The binder covers a patch of strands and loops on a PAAR domain-containing protein, where nonpolar side chains lie among glycines and polar groups. The binder is a nanobody, a single antibody domain whose framework carries three variable loops, CDR1, CDR2 and CDR3. All structures and binding outcomes described here are computed predictions, and none comes from an experiment.

Target sequence: MSRKFILKGDTTDHGGVVLDGIANSSFDGRELAYLGAPVFCAACKTQGVIVSDGGERTMTVMGKVVALEHDLCQCLCTPQPKLIPSQGTGTISR

Starting nanobody: EVQLLESGGGEVQPGGSLRLSCAASGFTVSDSLMSWYRQAPGKQREWVSVITSVGNTSYAESVKGRFTISRDNAKNTLYLQMSSLRAEDTAVYYCAKLDISKPKSIFSVEMYWGQGTLVTVKP

This is the structural model for those sequences.
Amino acid sequence: MSRKFILKGDTTDHGGVVLDGIANSSFDGRELAYLGAPVFCAACKTQGVIVSDGGERTMTVMGKVVALEHDLCQCLCTPQPKLIPSQGTGTISR
Amino acid sequence: EVQLLESGGGEVQPGGSLRLSCAASGFTVSDSLMSWYRQAPGKQREWVSVITSVGNTSYAESVKGRFTISRDNAKNTLYLQMSSLRAEDTAVYYCAKLDISKPKSIFSVEMYWGQGTLVTVKP
């Protein structure tokens, strides 16, 4: 099963926005997002962080674990918002 | 200088439709993270919808399937098409620009707001 990777500037299903990416990484002209990256949540107007949805992780870049489709924003929202990829071609399988 | 001016509000019957506009100056709407919020009397301002610079959209659960966010690059204008309006949609609607920057290692998110436009859905 493949999962799309998340980029800086991607949104959540609660209007959140990923604020940071991995320096010197790029897909479609934007940096890859990572677990622990800051996310501004528009719904609760707080800054949260990307946390894993619990799936396996096999890709790191510059020592950071790449954020994937369905990872969560840990903020004040309940349930935690889900990340939405802005691109469909960059994926990780297995 | 960032400026946002909302228009298109008014009174409408339940089930009706309105299109809100947000004329922008001082920046390019299509390059920006743009959002609509609303504030009903006695309530806090709540998020309605967002559109990213690449055109991805998200909606609050309460408006999914009824509201559509869009933009017109030639007019530098953000829109909110509202349909199937209900009494609980009565609010002042605000256009917002989210400005994200990372001077050095510190993230900064600034929100720029318009003055708002009133939508009243008659009971």

Residues are numbered sequentially along each chain, not by an antibody scheme. At the start, the binder's Leu33 lies against target Val17. In CDR3, Leu98 and Val109 meet target Phe40, while Ile100 and Phe107 reach target Leu19. CDR2 and the framework also touch the target. Every replacement is in the binder, and each variant is compared with the reference, the best design so far, which is initially the starting nanobody.

What does Ile106Pro + Met111Leu, both in CDR3, do? Predicted affinity stays about level, and the reference is unchanged. Neither isoleucine nor proline at 106 keeps a steady contact with the target. Position 111 merely trades a light touch on target Phe40 for one on target Lys45.

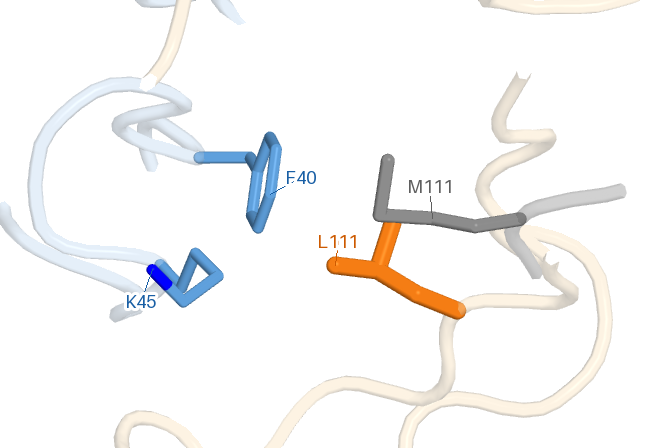
Met111Leu beside target Phe40 and Lys45, with the old side chain in gray, the new one in orange and target residues in blue. Only one of the repeated predictions is pictured each time, with dashes for its possible hydrogen bonds; some don't hold up in repeat predictions, and the text doesn't count them.

How does Phe107Tyr + Met111Leu fare? Predicted affinity falls, so the pair is dropped. In the reference, Phe107 rests on target Leu19, Asp20 and Pro38, and Met111 grazes target Phe40. The variant cannot be placed reliably on the target. Tyrosine's added hydroxyl may suit that partly nonpolar patch poorly, though this replacement is not tested alone.

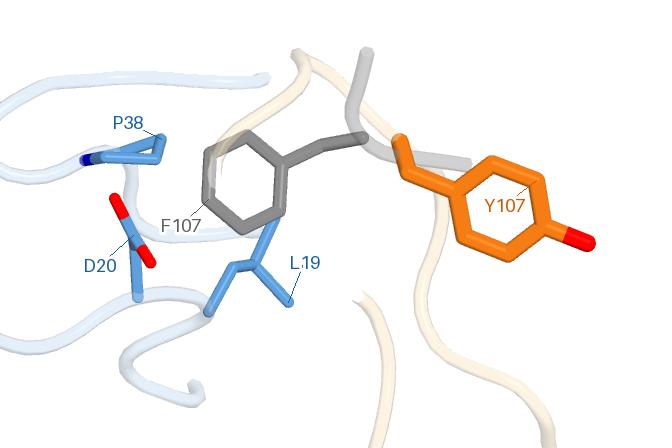
Phe107Tyr with target Leu19, Asp20 and Pro38.

What happens with Met111Trp alone? It lowers predicted affinity and is not kept. Methionine only brushes target Phe40, and with tryptophan the model finds no dependable binding arrangement. A large, rigid ring may be harder to accommodate here than a flexible chain, even where the original contact is slight.

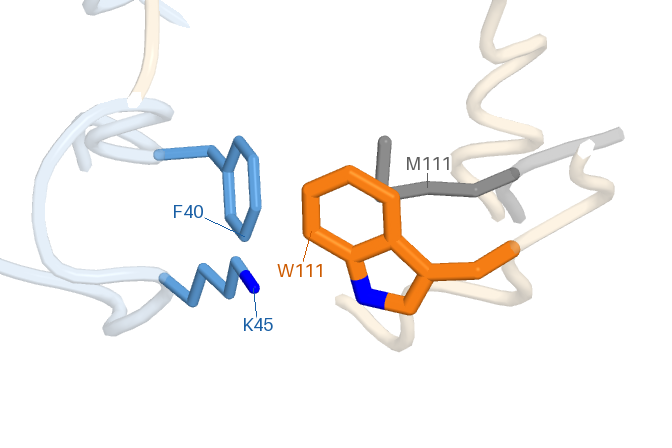
Met111Trp near target Phe40 and Lys45.

Where does Leu33Met + Val109Leu, in CDR1 and CDR3, leave the design? Predicted affinity falls, and the reference stands. The original side chains sit against target Val17 and Phe40 respectively, while the placement of the variant is uncertain. Both replacements remain nonpolar but reach farther, which suggests a problem of shape at one position or both.

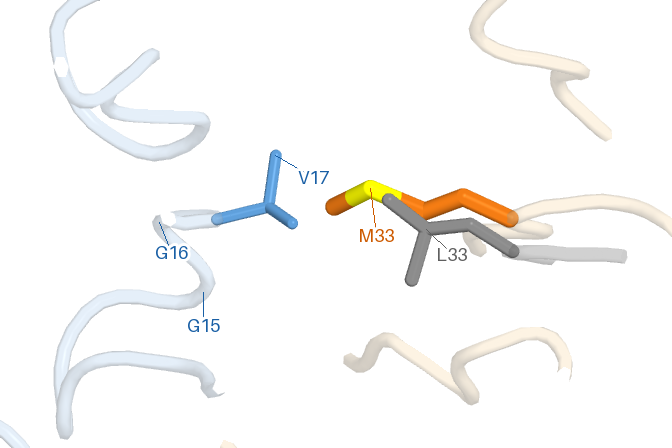
Leu33Met with target Gly15, Gly16 and Val17.

What is the effect of Val54Ile + Leu98Asp? The pair brings a fall in predicted affinity and is set aside. Val54 in CDR2 lightly touches target Arg30, and Leu98 leans on target Phe40; no trustworthy contacts can be read for their replacements. Putting a charged aspartate against a nonpolar ring is a plausible cost, but the two effects are not separated.

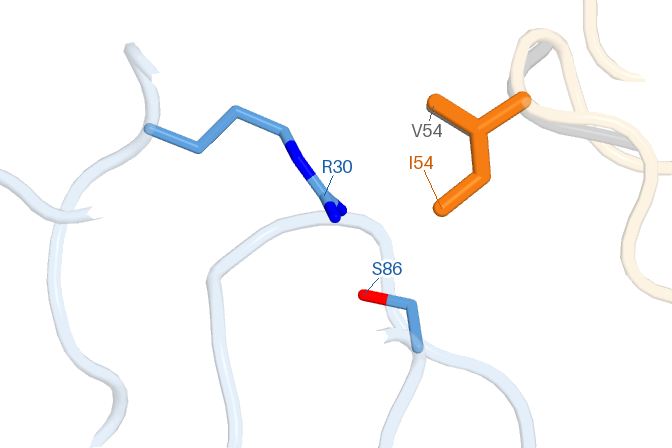
Val54Ile near target Arg30 and Ser86, with the variant laid onto the earlier design's pose.

Does Thr52Ser + Met111Leu alter predicted affinity? Hardly at all, so the starting design remains the reference. In CDR2, Thr52 skims target Gly9 and Thr11, and serine retains only the faint contact with Gly9. Leu111 settles against target Lys45, where methionine grazed target Phe40, but the pair shows no net benefit.

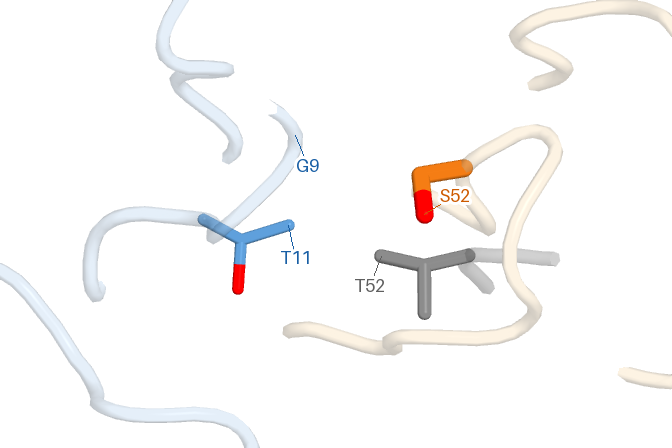
Thr52Ser beside target Gly9 and Thr11.

What follows from Phe107Ser in CDR3? Predicted affinity falls, and phenylalanine stays. Its ring spans target Leu19, Asp20 and Pro38, a surface that small, polar serine is unlikely to cover, and the variant has no well-defined position on the target. Together with the tyrosine variant, this suggests that a nonpolar ring suits position 107 in the starting design.

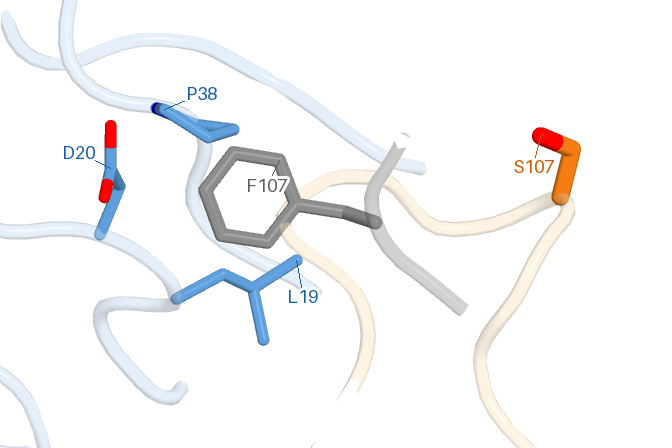
Phe107Ser with target Leu19, Asp20 and Pro38, the variant overlaid on the earlier design's pose.

How does the design respond to Ser58Lys + Val109Lys? Its predicted affinity falls, and neither lysine is retained. Ser58 in CDR2 hydrogen-bonds to the backbone of target Thr12, and Val109 lies on target Phe40. Long, charged side chains could upset either the short polar link or the nonpolar contact, but the modelled complex is too uncertain to say which.

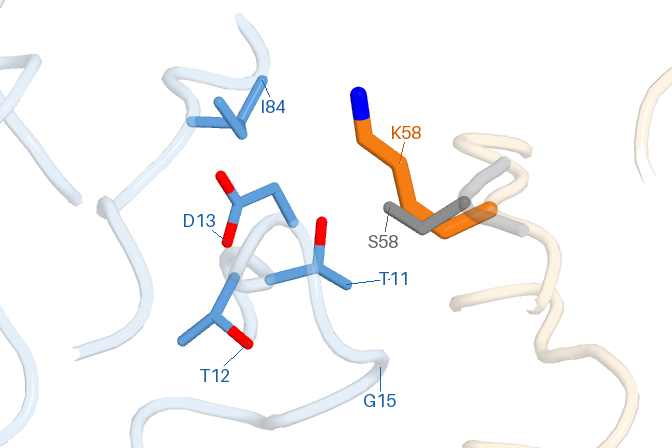
Ser58Lys among target Thr11, Thr12, Asp13, Gly15 and Ile84.

What does Leu33Ile + Lys104Leu, in CDR1 and CDR3, do? Predicted affinity rises sharply, and this variant becomes the reference. Ile33 keeps the contact with target Val17 and adds target Phe40. Lys104 has no lasting partner, whereas Leu104 rests against target Gln47. Isoleucine's branching may fit the nonpolar patch more closely, and leucine may help seat CDR3, but neither can be credited alone.

The wider interface shifts too. Binder Thr52 gains packing with target Val17, binder Asn56 a hydrogen bond to the backbone of target Gly9, and binder Val109 packing with target Lys45. Binder Arg45 loses its backbone hydrogen bond to target Lys45, and binder Ile100 and Phe107 come off target Leu19.

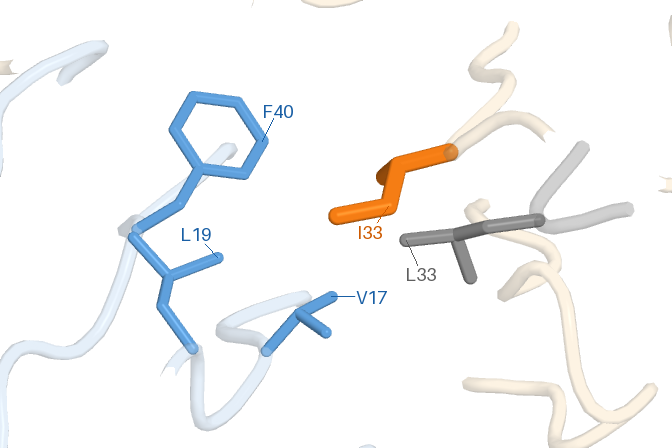
Leu33Ile with target Val17, Leu19 and Phe40.

How does Ile106Pro fare by itself on this reference? It raises predicted affinity and is carried forward. Isoleucine just reaches target Gln47, and proline makes only glancing contacts with target Thr46, Gln47 and Leu76, which hardly explain the gain. Proline restricts the backbone and may favor a useful CDR3 shape. Its earlier pairing with Met111Leu shows no gain, so context seems to matter.

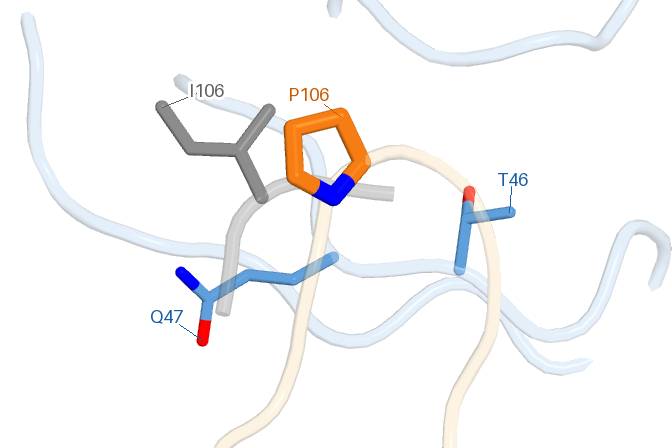
Ile106Pro near target Thr46 and Gln47.

What comes of Leu98Tyr + Leu104Ile, both in CDR3? Predicted affinity falls steeply, and both leucines stay. Tyr98 keeps the contact with target Phe40, adds target Leu19 and hydrogen-bonds to target Gln47, but Ile104 loses leucine's hold on that glutamine. Two backbone-to-backbone hydrogen bonds present in the reference also disappear, from binder Ser105 to target Gln47 and from binder Val109 to target Lys45. The pair seems to unseat the loop at a cost the new contacts cannot repay.

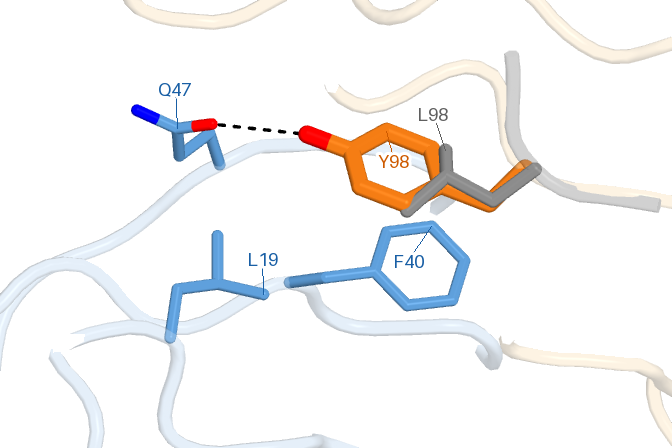
Leu98Tyr with target Leu19, Phe40 and Gln47.

What happens when Met111Leu is the only replacement? Predicted affinity is essentially unchanged, and the reference keeps methionine. Met111 now sits against target Phe40, and leucine preserves that contact while adding target Lys45. The two similarly sized nonpolar side chains appear interchangeable, and an extra contact need not make a better design.

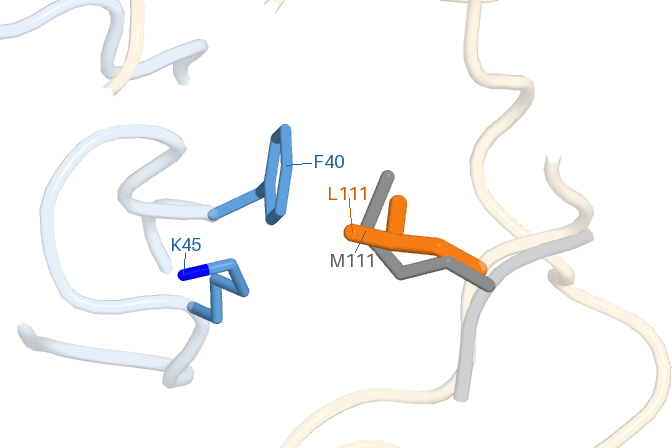
Met111Leu alongside target Phe40 and Lys45.

What is the effect of Ser108Ile in CDR3? A large fall in predicted affinity rules it out. Serine only brushes target Lys45 and Thr46, and isoleucine holds no steady contact. Binder Trp47 gains target Asp13, but the backbone bond between binder Ser105 and target Gln47 is lost. A bulkier side chain at 108 may distort the loop, which would let a residue with little direct contact matter greatly.

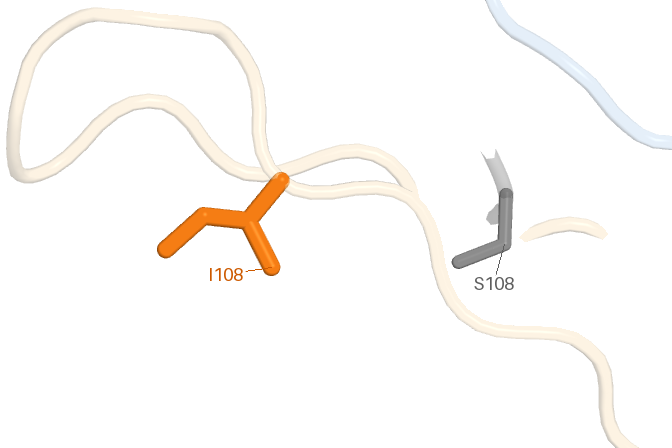
Ser108Ile, with the old binder laid onto the new pose and no target residue close enough to draw.

Where does Thr52Ser alone leave the design? Predicted affinity rises, and serine joins the reference. It keeps threonine's packing against target Val17 and adds a hydrogen bond to the backbone of target Gly9, while framework Trp47 picks up target Asp13. Removing a methyl group may let the hydroxyl turn toward that backbone. The bond is absent from the earlier Thr52Ser + Met111Leu variant, so it may depend on how the binder now sits.

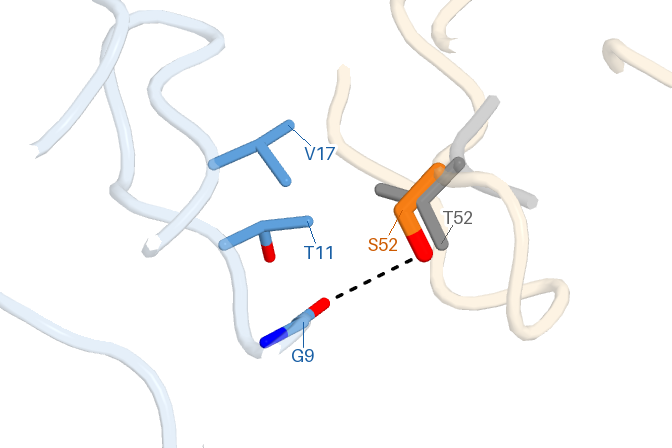
Thr52Ser with target Gly9, Thr11 and Val17.

How does Ser105Thr in CDR3 compare? Predicted affinity holds about steady, so serine remains. Both residues make the same backbone-to-backbone hydrogen bond with target Gln47. That bond does not use the side chain, which probably explains why an added methyl group is tolerated.

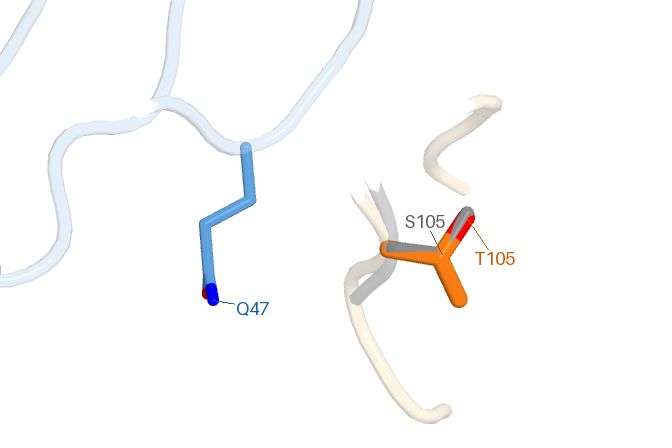
Ser105Thr beside target Gln47.

What does Ser108Asn + Met111Trp do? Predicted affinity falls a long way, and the pair is discarded. Asn108 loses serine's light contacts with target Lys45 and Thr46, while Trp111 meets target Phe40 as methionine does. Binder Ile33 leaves target Phe40, and binder Ser105 and Val109 lose their backbone bonds to target Gln47 and Lys45. Either replacement could contribute, since enlarging each position alone is also unfavorable in earlier variants.

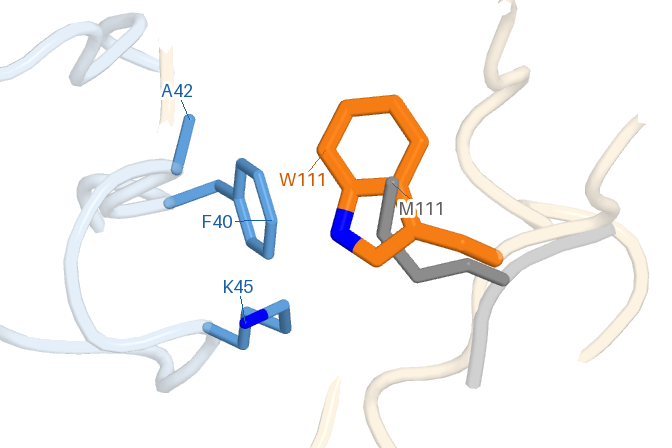
Met111Trp with target Phe40, Ala42 and Lys45.

How does Asn56Tyr + Ser58Gln, both in CDR2, fare? There is a steep fall in predicted affinity, and the reference is kept. Asn56 hydrogen-bonds to target Asp10 and the backbone of target Gly9, whereas tyrosine simply rests on target Ser86. Gln58 keeps serine's packing with target Thr11 and hydrogen-bonds to it, but gives up the bond to the backbone of target Thr12. Binder Trp47 also loses target Asp13. Short polar side chains seem better matched to this stretch, though the cost cannot be divided between the two.

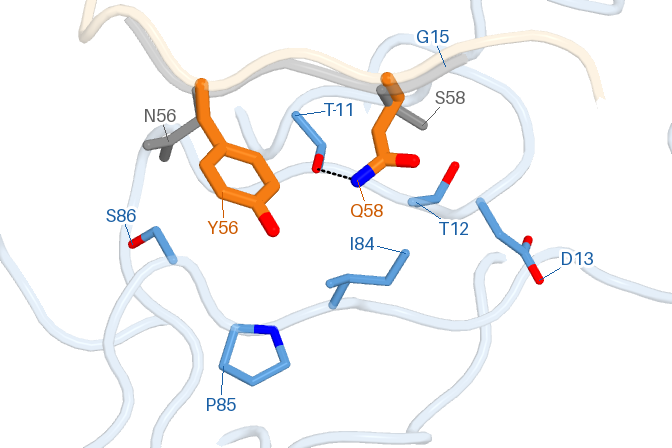
Asn56Tyr + Ser58Gln with nearby target residues, including Thr11, Thr12, Asp13 and Ser86.

What comes of Ser108Val + Val109Ile? Predicted affinity falls sharply, and neither is adopted. Val108 lacks even serine's faint contacts. Ile109 still meets target Phe40 and Thr46 and reaches target Gln47, but loses both packing and the backbone bond with target Lys45. Binder Met111 gains that lysine, while binder Trp47 loses target Asp13 and binder Ser105 its bond to target Gln47. That bond vanishes in every variant that replaces Ser108, suggesting that serine supports the loop's shape, although Ile109 may add to the damage.

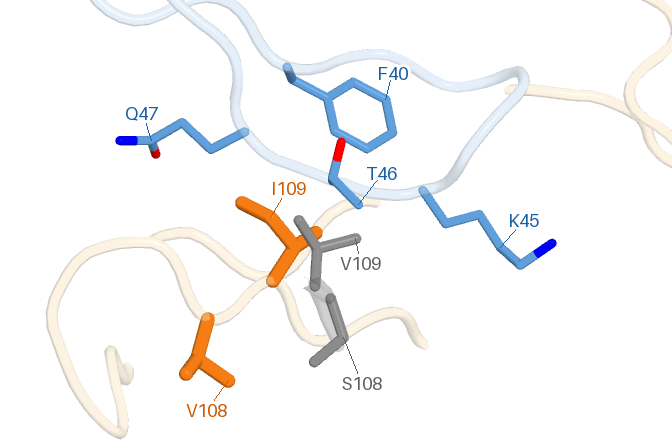
Ser108Val + Val109Ile with target Phe40, Lys45, Thr46 and Gln47.

What happens with Leu98Trp? Predicted affinity falls, so leucine stays. Tryptophan extends the contact from target Phe40 to target Val17 and Ala42, and binder Phe107 gains target Leu19, Asp20 and Pro38. However, binder Ile33, Ser52 and Ser58 lose their packing with target Phe40, Val17 and Thr11 respectively. The large ring appears to win its contacts at the expense of CDR1 and CDR2.

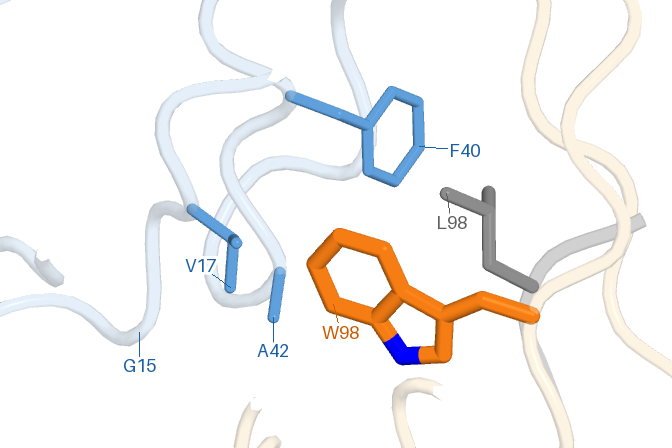
Leu98Trp among target Gly15, Val17, Phe40 and Ala42.

The best design overall carries Leu33Ile + Thr52Ser + Lys104Leu + Ile106Pro. Its predicted affinity is far above that of the start, and its interface is modelled with confidence.

Final nanobody: EVQLLESGGGEVQPGGSLRLSCAASGFTVSDSIMSWYRQAPGKQREWVSVISSVGNTSYAESVKGRFTISRDNAKNTLYLQMSSLRAEDTAVYYCAKLDISKPLSPFSVEMYWGQGTLVTVKP

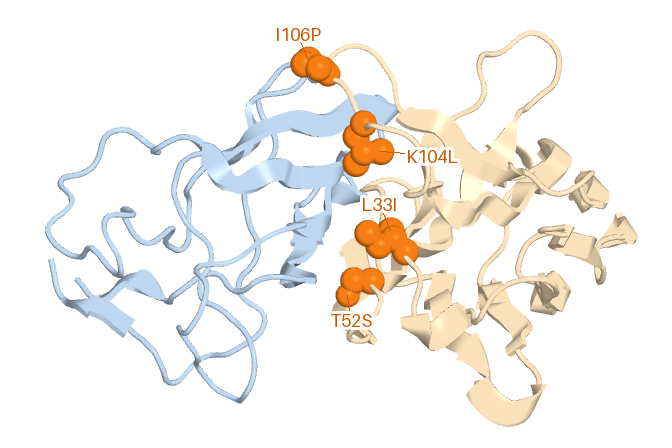
The whole final complex, with the target in pale blue, the binder in pale orange and side chains that differ from the start as orange spheres.

Against this target, the predictions favor moderately sized nonpolar side chains around target Val17 and Phe40: the binder's Ile33, Leu98 and Val109, with methionine or leucine at 111. Along target Gly9 to Thr12, they favor short hydrogen-bonding side chains, supplied by Ser52, Asn56 and Ser58 in CDR2. Binder Tyr37, Trp47, Val50 and Trp113 add contacts around target Gly15, Ala42 and Lys45, though no alternatives to them are tested.

The predictions also favor a CDR3 whose backbone bonds to target Lys45 and Gln47. In the best design that loop has leucine at 104, proline at 106 and serine at 108, and position 105 accepts serine or threonine. Phenylalanine is preferred at 107, at least in the starting design. What the predictions disfavor is a large aromatic ring at 98 or 111, a larger residue at 108, and the combinations that put charges at 58, 98 or 109 or lengthen 56 and 58. In these variants, added side-chain contacts do not make up for losing hydrogen bonds to the target's backbone along CDR2 and CDR3.